Researcher: The target is a DUF3019 domain-containing protein from Rheinheimera.

Target sequence: MMVRPGILMFTVPTLLFPLAVRAQTQLQLQLVPHICVVTEREPECNTEVKLLITGGEPQEVCVLDHDNRPDCRQHQPPAQTEINLQIHTKTNLAVQVTSRQGQPLAKTQLQLVQFQGALKRHKRGYLWNML

Starting binder: HLSREEIRRMIRILKRMIRMAFNFLEELAEAYAAALEEGPSEEVEEEYYETREMTLKFIQKLIKAIEELEVELQQ

Predicted structure:
Amino acid sequence: MMVRPGILMFTVPTLLFPLAVRAQTQLQLQLVPHICVVTEREPECNTEVKLLITGGEPQEVCVLDHDNRPDCRQHQPPAQTEINLQIHTKTNLAVQVTSRQGQPLAKTQLQLVQFQGALKRHKRGYLWNML
Amino acid sequence: HLSREEIRRMIRILKRMIRMAFNFLEELAEAYAAALEEGPSEEVEEEYYETREMTLKFIQKLIKAIEELEVELQQ
């Protein structure tokens, strides 16, 4: 389960302490960026994202790349593990981290947001809220 | 070696730039619609979509920069 500050300005101080309480036995995943803007003319997200892995136990962690080949690293907390992923998707994309044996450890999601221009301005408001 | 307050200021500036870029895209779309009233033009259409594409790629880079700075604030 990815932990992100959900409300940009008002709740950031409130969220600092839940991370300390949630225990260090779980991996935490972040995508940077976690959103990709697409359009009707270019509906596919083609971008590079950085997967950040923190917390949990020292262990080998793997994620599938765009060719469905595992990209594995030795994760040594408290050091952060960074994996660059090339993304090609037309829909929201689940990114799952597994052990070397294939056991699921954690997952996160890349969100696609469609820019629709002036006629669909409520979708633009959605992007403002995510910022 | 930016301070935390400098990072927060940079994030605010980048978010403002994104808002301005989306406003520019709206104005660009309105200008294109007005140009089409003079009749279709392959040259105008090409310039419109090229400019639009460049602006959206710029927005995506700003989003990435903001999220990288947000990660730095978590440290």
């Amino acid at each position: 389960m990815m932990v992100r500050p959900g409300i940009l300005m008002f709740t950031v101080p409130t969220l600092l302490f839940p991370l300390a309480v949630r225990a260090q036995t779980q991996l935490q995943l972040q995508l940077v960026p976690h959103i990709c803007v697409v359009t009707e003319r270019e509906p596919e997200c083609n971008t590079e994202v950085k997967l950040l892995i923190t917390g949990g136990e020292p262990q080998e962690v793997c994620v599938l790349d765009h060719d469905n080949r595992p990209d594995c690293r030795q994760h040594q907390p408290p050091a952060q593990t960074e994996i660059n992923l090339q993304i090609h998707t037309k829909t929201n994309l689940a990114v799952q981290v597994t052990s070397r044996q294939g056991q699921p450890l954690a997952k996160t999601q890349l969100q696609l947001v469609q820019f629709q221009g002036a006629l669909k301005r409520h979708k633009r408001g959605y992007l403002w809220n995510m910022l | 070696h930016l301070s935390r307050e400098e990072i927060r200021r940079m994030i605010r500036i980048l978010k403002r730039m994104i808002r301005m870029a989306f406003n520019f895209l709206e104005e660009l779309a309105e200008a294109y619609a007005a140009a089409l009233e003079e009749g279709p033009s392959e040259e105008v259409e090409e310039e419109y979509y090229e400019t639009r594409e460049m602006t959206l790629k710029f927005i995506q880079k700003l989003i990435k920069a903001i999220e990288e700075l947000e990660v730095e604030l978590q440290q």

Modeller: All structures and binding effects here are predicted, not measured.

Researcher: Would the binder with p.Arg19Trp bind more weakly or more strongly?

Modeller: Probably neither; the predictions are roughly equal. Arg19, in the binder's first helix, rests against target Trp128. Tryptophan finds no steady partner and the pose shifts, so that contact seems dispensable. The starting design remains the template.

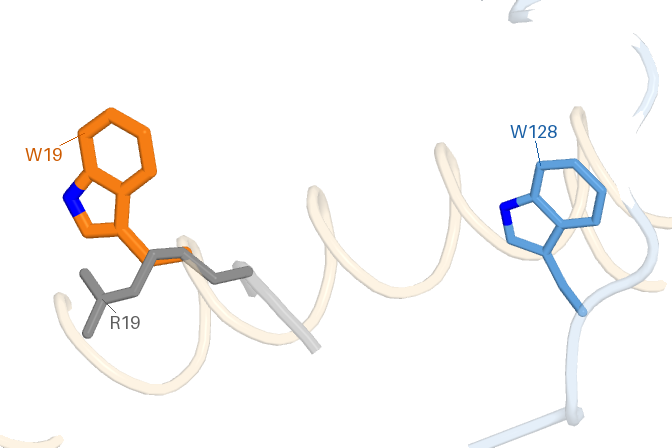
The p.Arg19Trp substitution near target Trp128, with the old side chain gray, the new one orange and target residues blue. Here and below, any dashes link polar atoms that lie close in one sampled model; the description keeps to bonds found in a majority of the models.

Researcher: Does p.Val71Ile, in the second helix, retain less affinity than the template?

Modeller: Yes, it is predicted to retain less. Val71 sits against Leu52 on a target strand, and isoleucine leaves no reliable pose. There may be no room for an extra carbon.

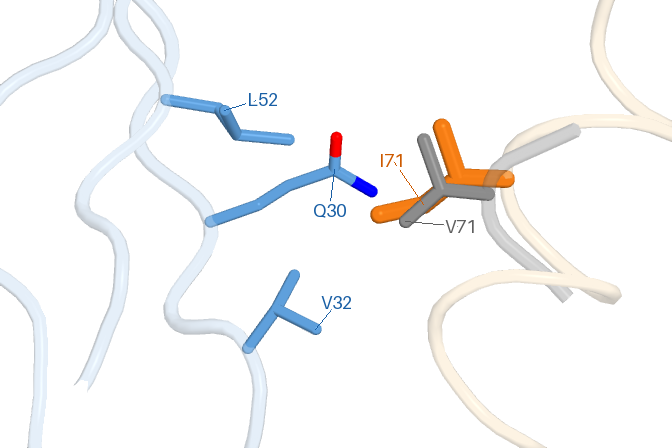
The p.Val71Ile substitution near target Gln30, Val32 and Leu52.

Researcher: How would you classify binding with p.Lys15Glu and p.Glu26Asp?

Modeller: Decreased, in the prediction. Lys15 hydrogen-bonds to the backbone of target Leu131, and Glu26 forms salt bridges with target Arg121 and Arg124. With one charge reversed and one side chain shortened, placement becomes uncertain. Either could be responsible.

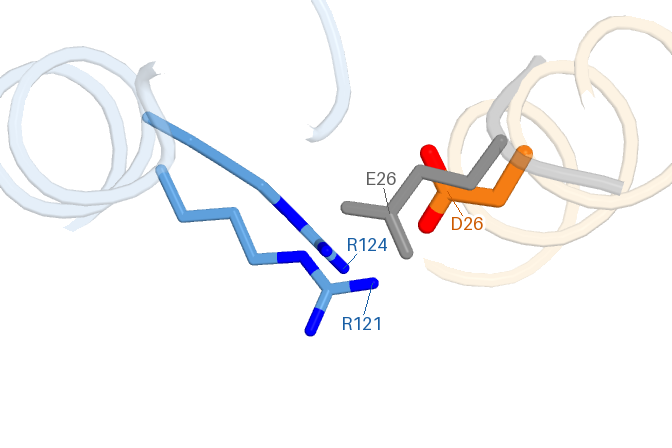
The p.Glu26Asp substitution, laid onto the earlier pose, with target Arg121 and Arg124.

Researcher: Is binding preserved, improved or reduced after p.Gln60Val and p.Glu67Met?

Modeller: Predicted to be reduced, with no dependable pose. In the template's second helix, Gln60 hydrogen-bonds to the backbone of target Ile35 and Val37, and Glu67 to the backbone and side chain of target His34. Hydrophobic replacements would plausibly leave those polar groups unsatisfied.

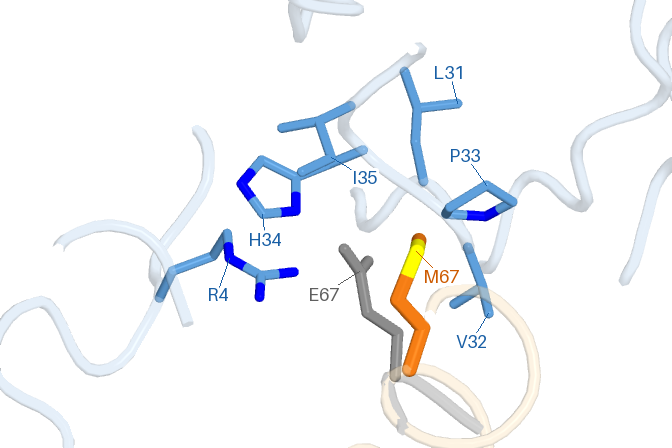
The p.Glu67Met substitution, laid onto the earlier pose, with target Pro33, His34 and Ile35.

Researcher: Does p.Glu26Arg help or hurt?

Modeller: It helps predicted binding, and this candidate becomes the template. The salt bridges to target Arg121 and Arg124 disappear, Arg26 only grazes target Ala118, and binder Arg19 gains contact with target Leu131. These contacts don't readily explain the gain, but the salt bridges appear unnecessary.

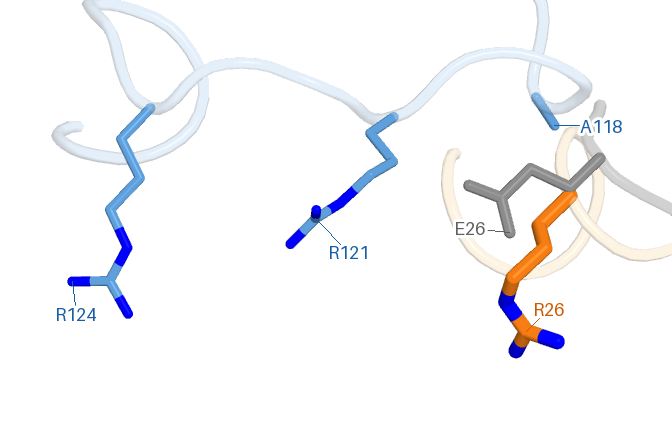
The p.Glu26Arg substitution near target Ala118, Arg121 and Arg124.

Researcher: Are p.Phe22Tyr, p.Tyr49Gly, p.Arg52Lys and p.Glu67Gln together an upgrade or a downgrade?

Modeller: A predicted downgrade. Binder Phe22 and Arg52 lie against target Phe115, Tyr49 against target Arg41, and Glu67 bonds to target His34. With all of these altered, and glycine possibly loosening the second helix, no convincing pose emerges. I can't single out a cause.

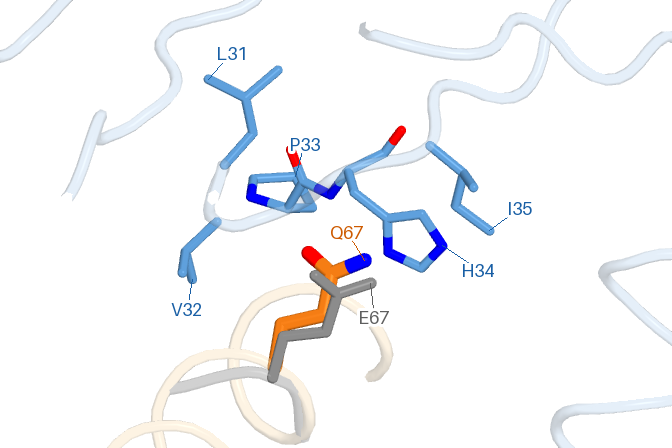
The p.Glu67Gln substitution, laid onto the earlier pose, with target Pro33, His34 and Ile35.

Researcher: Would p.Ala29Gly with p.Ala33Ile bind more weakly or more strongly?

Modeller: Much more strongly, most likely, making this the new template. In the first helix, Gly29 gives up most of alanine's contact with target Ala118. Ala33 only brushed target Leu119, whereas Ile33 packs against both Ala118 and Leu119. Binder Arg52 also nears the like-charged target Arg41. Fuller hydrophobic contact with the target helix may explain the gain, though neither substitution appears alone.

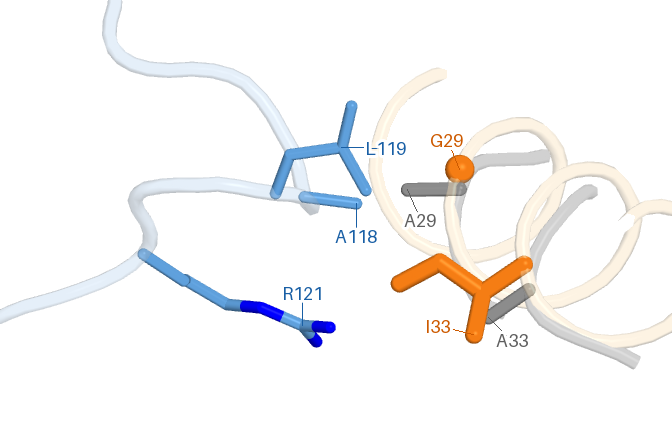
The p.Ala33Ile and p.Ala29Gly substitutions near target Ala118, Leu119 and Arg121.

Researcher: Does the candidate with p.Leu25Arg, p.Leu36Gln, p.Arg52Val and p.Gln60Arg retain less affinity?

Modeller: Yes, far less is predicted, and its placement is unreliable. In the template, Leu25 and Arg52 contact target Phe115, Leu36 skims target Leu119, and Gln60 bonds to the target backbone. Putting charge into hydrophobic packing or replacing the glutamine's amide could each be costly.

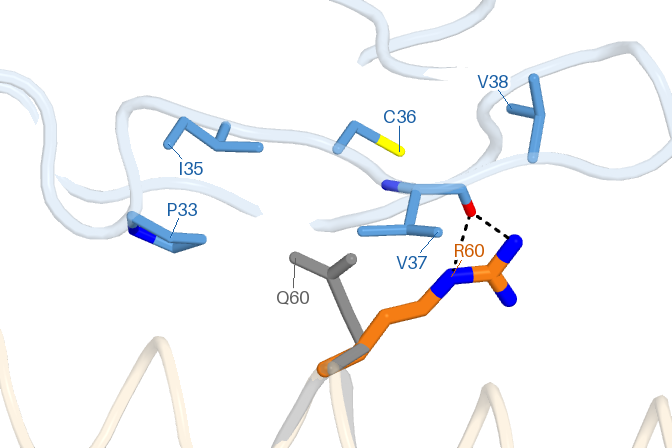
The p.Gln60Arg substitution near target Ile35, Cys36 and Val37.

Researcher: How would you classify binding with p.Lys64Thr?

Modeller: Increased, as modelled, so it joins the template. Both residues lean from the second helix onto target Pro33, so contacts don't explain the difference. A compact, uncharged side chain may suit the proline ring better.

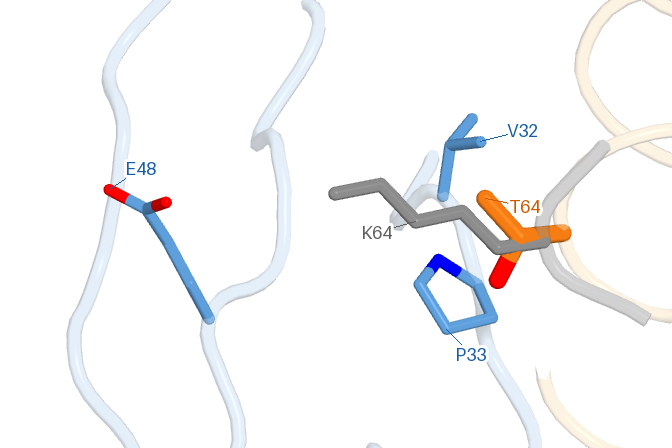
The p.Lys64Thr substitution near target Val32, Pro33 and Glu48.

Researcher: Is binding preserved, improved or reduced after p.Phe22His, p.Glu37Ser, p.Gln60Met and p.Glu67Trp?

Modeller: Sharply reduced in the prediction, with no trustworthy pose. Binder Glu37 has no steady contact to lose. However, histidine brings polarity next to target Phe115, while methionine and tryptophan are poor stand-ins for the hydrogen bonding of Gln60 and Glu67. Their separate effects are unknown.

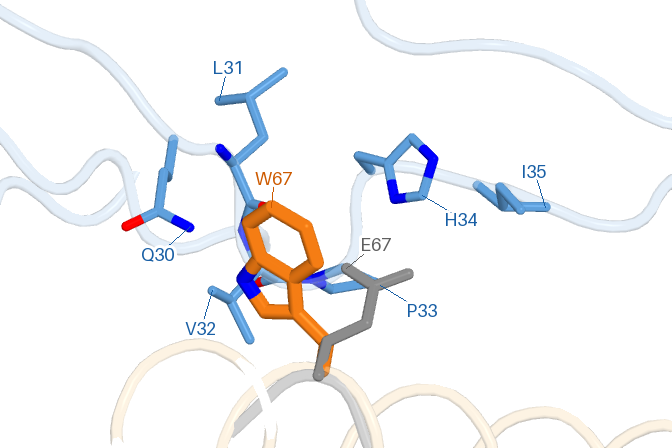
The p.Glu67Trp substitution, laid onto the earlier pose, with target Pro33, His34 and Ile35.

Researcher: Does p.Phe22Tyr alone help or hurt?

Modeller: It hurts predicted binding badly. Phe22 packs against target Phe115, but Tyr22 keeps no steady contact and the binder takes a different pose. The added hydroxyl may be too bulky or polar here. This could also have contributed to the earlier loss involving Tyr22.

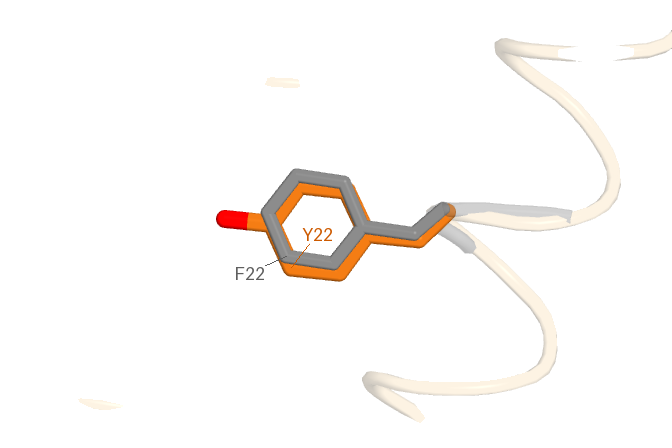
The p.Phe22Tyr substitution, with the old binder laid onto the new pose and no target residue close enough to draw.

Researcher: Are p.Glu30Leu, p.Ile33Arg, p.Glu67Asp and p.Glu68Pro together an upgrade or a downgrade?

Modeller: A large predicted downgrade. Binder position 30 has no steady partner either way. Arg33 hydrogen-bonds to the backbone of target Ala118 but loses Leu119. Asp67 keeps the bonds to target His34, while Pro68 trades a salt bridge with target Lys50 for contact with Val32. Binder Thr64 leaves target Pro33, and new contacts from binder Lys15, Arg19 and Tyr32 evidently don't compensate. Lost hydrophobic packing and a proline within the helix are both suspects.

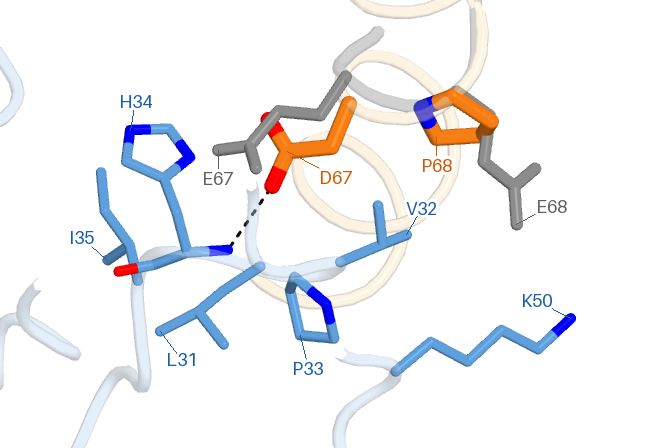
The p.Glu67Asp and p.Glu68Pro substitutions near target Val32, His34 and Lys50.

Researcher: Would p.Glu53Asp bind more weakly or more strongly?

Modeller: Probably neither; it is modelled as about equal, so the template stands. The shorter acid in the second helix still sits near the like-charged target Glu42, although binder Arg52 picks up contact with target Thr39.

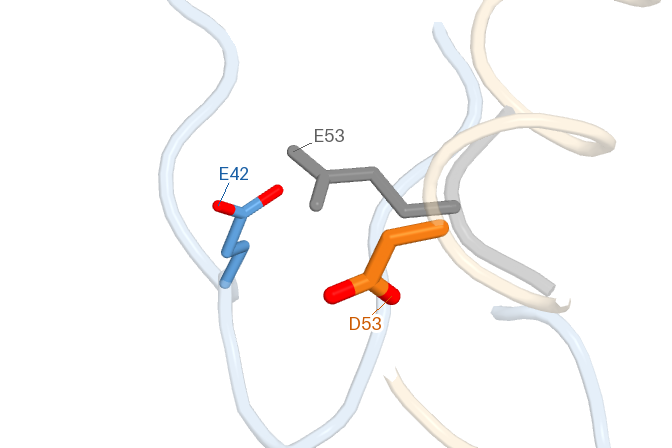
The p.Glu53Asp substitution near target Glu42.

Researcher: Does the candidate with p.Glu37Lys, p.Glu45Arg, p.Tyr48His and p.Gln74Ser retain less affinity?

Modeller: Yes, much less is expected. Binder positions 37 and 45 have no steady contacts before or after. His48 loses tyrosine's light touch on target Ala118, and Ser74 loses glutamine's hydrogen bond to target Gln30, perhaps being too short. The pose shifts, and binder Arg52 loses a salt bridge with target Glu40. The cause remains unresolved.

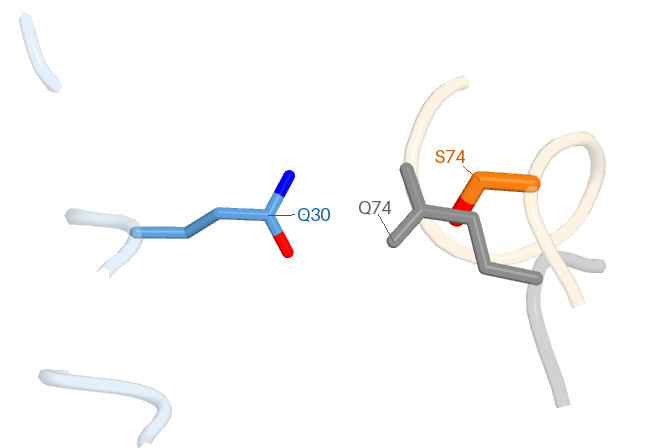
The p.Gln74Ser substitution near target Gln30.

Researcher: How would you classify binding with p.Glu68Gln?

Modeller: Greatly decreased, by prediction. Glu68 forms a salt bridge with target Lys50, whereas neutral Gln68 rests on target Val32 and the pose shifts. As the side chains are similar in size, the charge probably matters in this template.

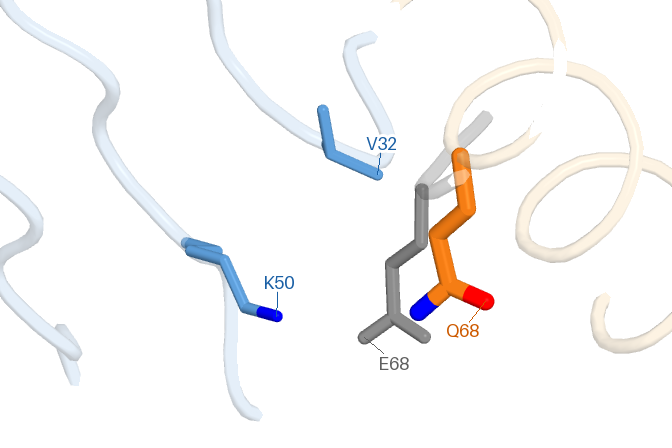
The p.Glu68Gln substitution near target Val32 and Lys50.

Researcher: Is binding preserved, improved or reduced after p.Glu53Asn?

Modeller: Preserved, as computed, and the template is unchanged. Asn53 removes the like-charge pairing with target Glu42, which it hardly contacts, and binder Arg52 no longer sits close to target Arg41. Those apparent repulsions seem to cost little.

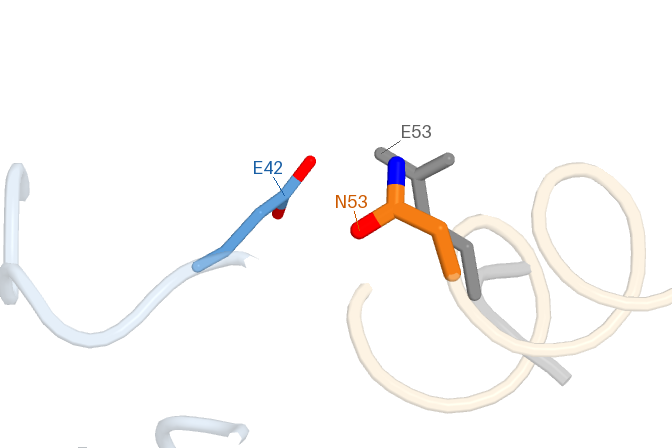
The p.Glu53Asn substitution near target Glu42.

Researcher: Do p.Lys15Arg, p.Glu30Asp, p.Glu50Ala and p.Glu67Asp help or hurt?

Modeller: They help predicted binding and are carried forward. Binder positions 15 and 50 have no steady contacts either way. Asp30 gains a salt bridge with target Arg121 that glutamate lacked. Asp67 keeps the bonds to target His34 and packing on Pro33, and adds Val32. Binder Ile33 reaches target His122. The shorter acids may fit better, but neither is isolated. Binder Glu68 loses its bridge to target Lys50, so that pairing isn't always required.

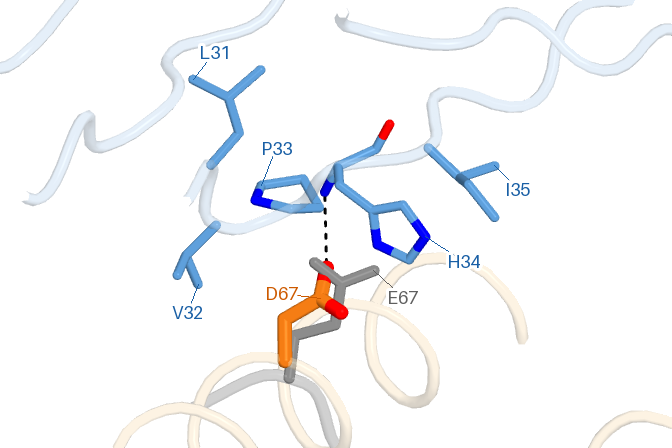
The p.Glu67Asp substitution near target Val32, Pro33 and His34.

Researcher: Which design is best overall?

Modeller: That candidate, with a confidently modelled interface and far better predicted binding than the start. It carries p.Lys15Arg, p.Glu26Arg, p.Ala29Gly, p.Glu30Asp, p.Ala33Ile, p.Glu50Ala, p.Lys64Thr and p.Glu67Asp.

Final binder: HLSREEIRRMIRILRRMIRMAFNFLRELGDAYIAALEEGPSEEVEEEYYATREMTLKFIQKLITAIDELEVELQQ

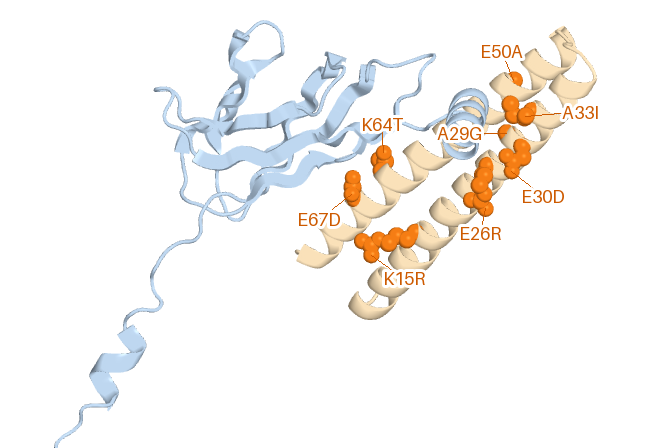
The final complex, with the target pale blue, the binder pale orange and side chains that differ from the start as orange spheres.

Researcher: What does this target want from a binder?

Modeller: The predictions favor hydrophobic packing around target Phe115, from binder Phe22, Leu25 and Leu56. Against the target helix, they favor Ile33, introduced with Gly29, alongside Arg26 and an Asp30 that pairs with target Arg121.

Along the binder's second helix, they favor Gln60 bonding to the backbone of target Ile35 and Val37, and a hydrogen-bonding acid at 67 for target His34, though neither position was changed alone. Compact Thr64 and Val71 are preferred. In the final model, binder Ile63 covers target Ile35, Tyr49 meets target Arg41, Arg52 pairs with target Glu40, and Gln74 bonds to target Gln30.

They argue against tyrosine at binder position 22, isoleucine at 71 and glutamine at 68, and more tentatively against hydrophobic replacements at 60 and 67 or proline in the helix. Easing the apparent repulsion at binder position 53 brings no predicted benefit.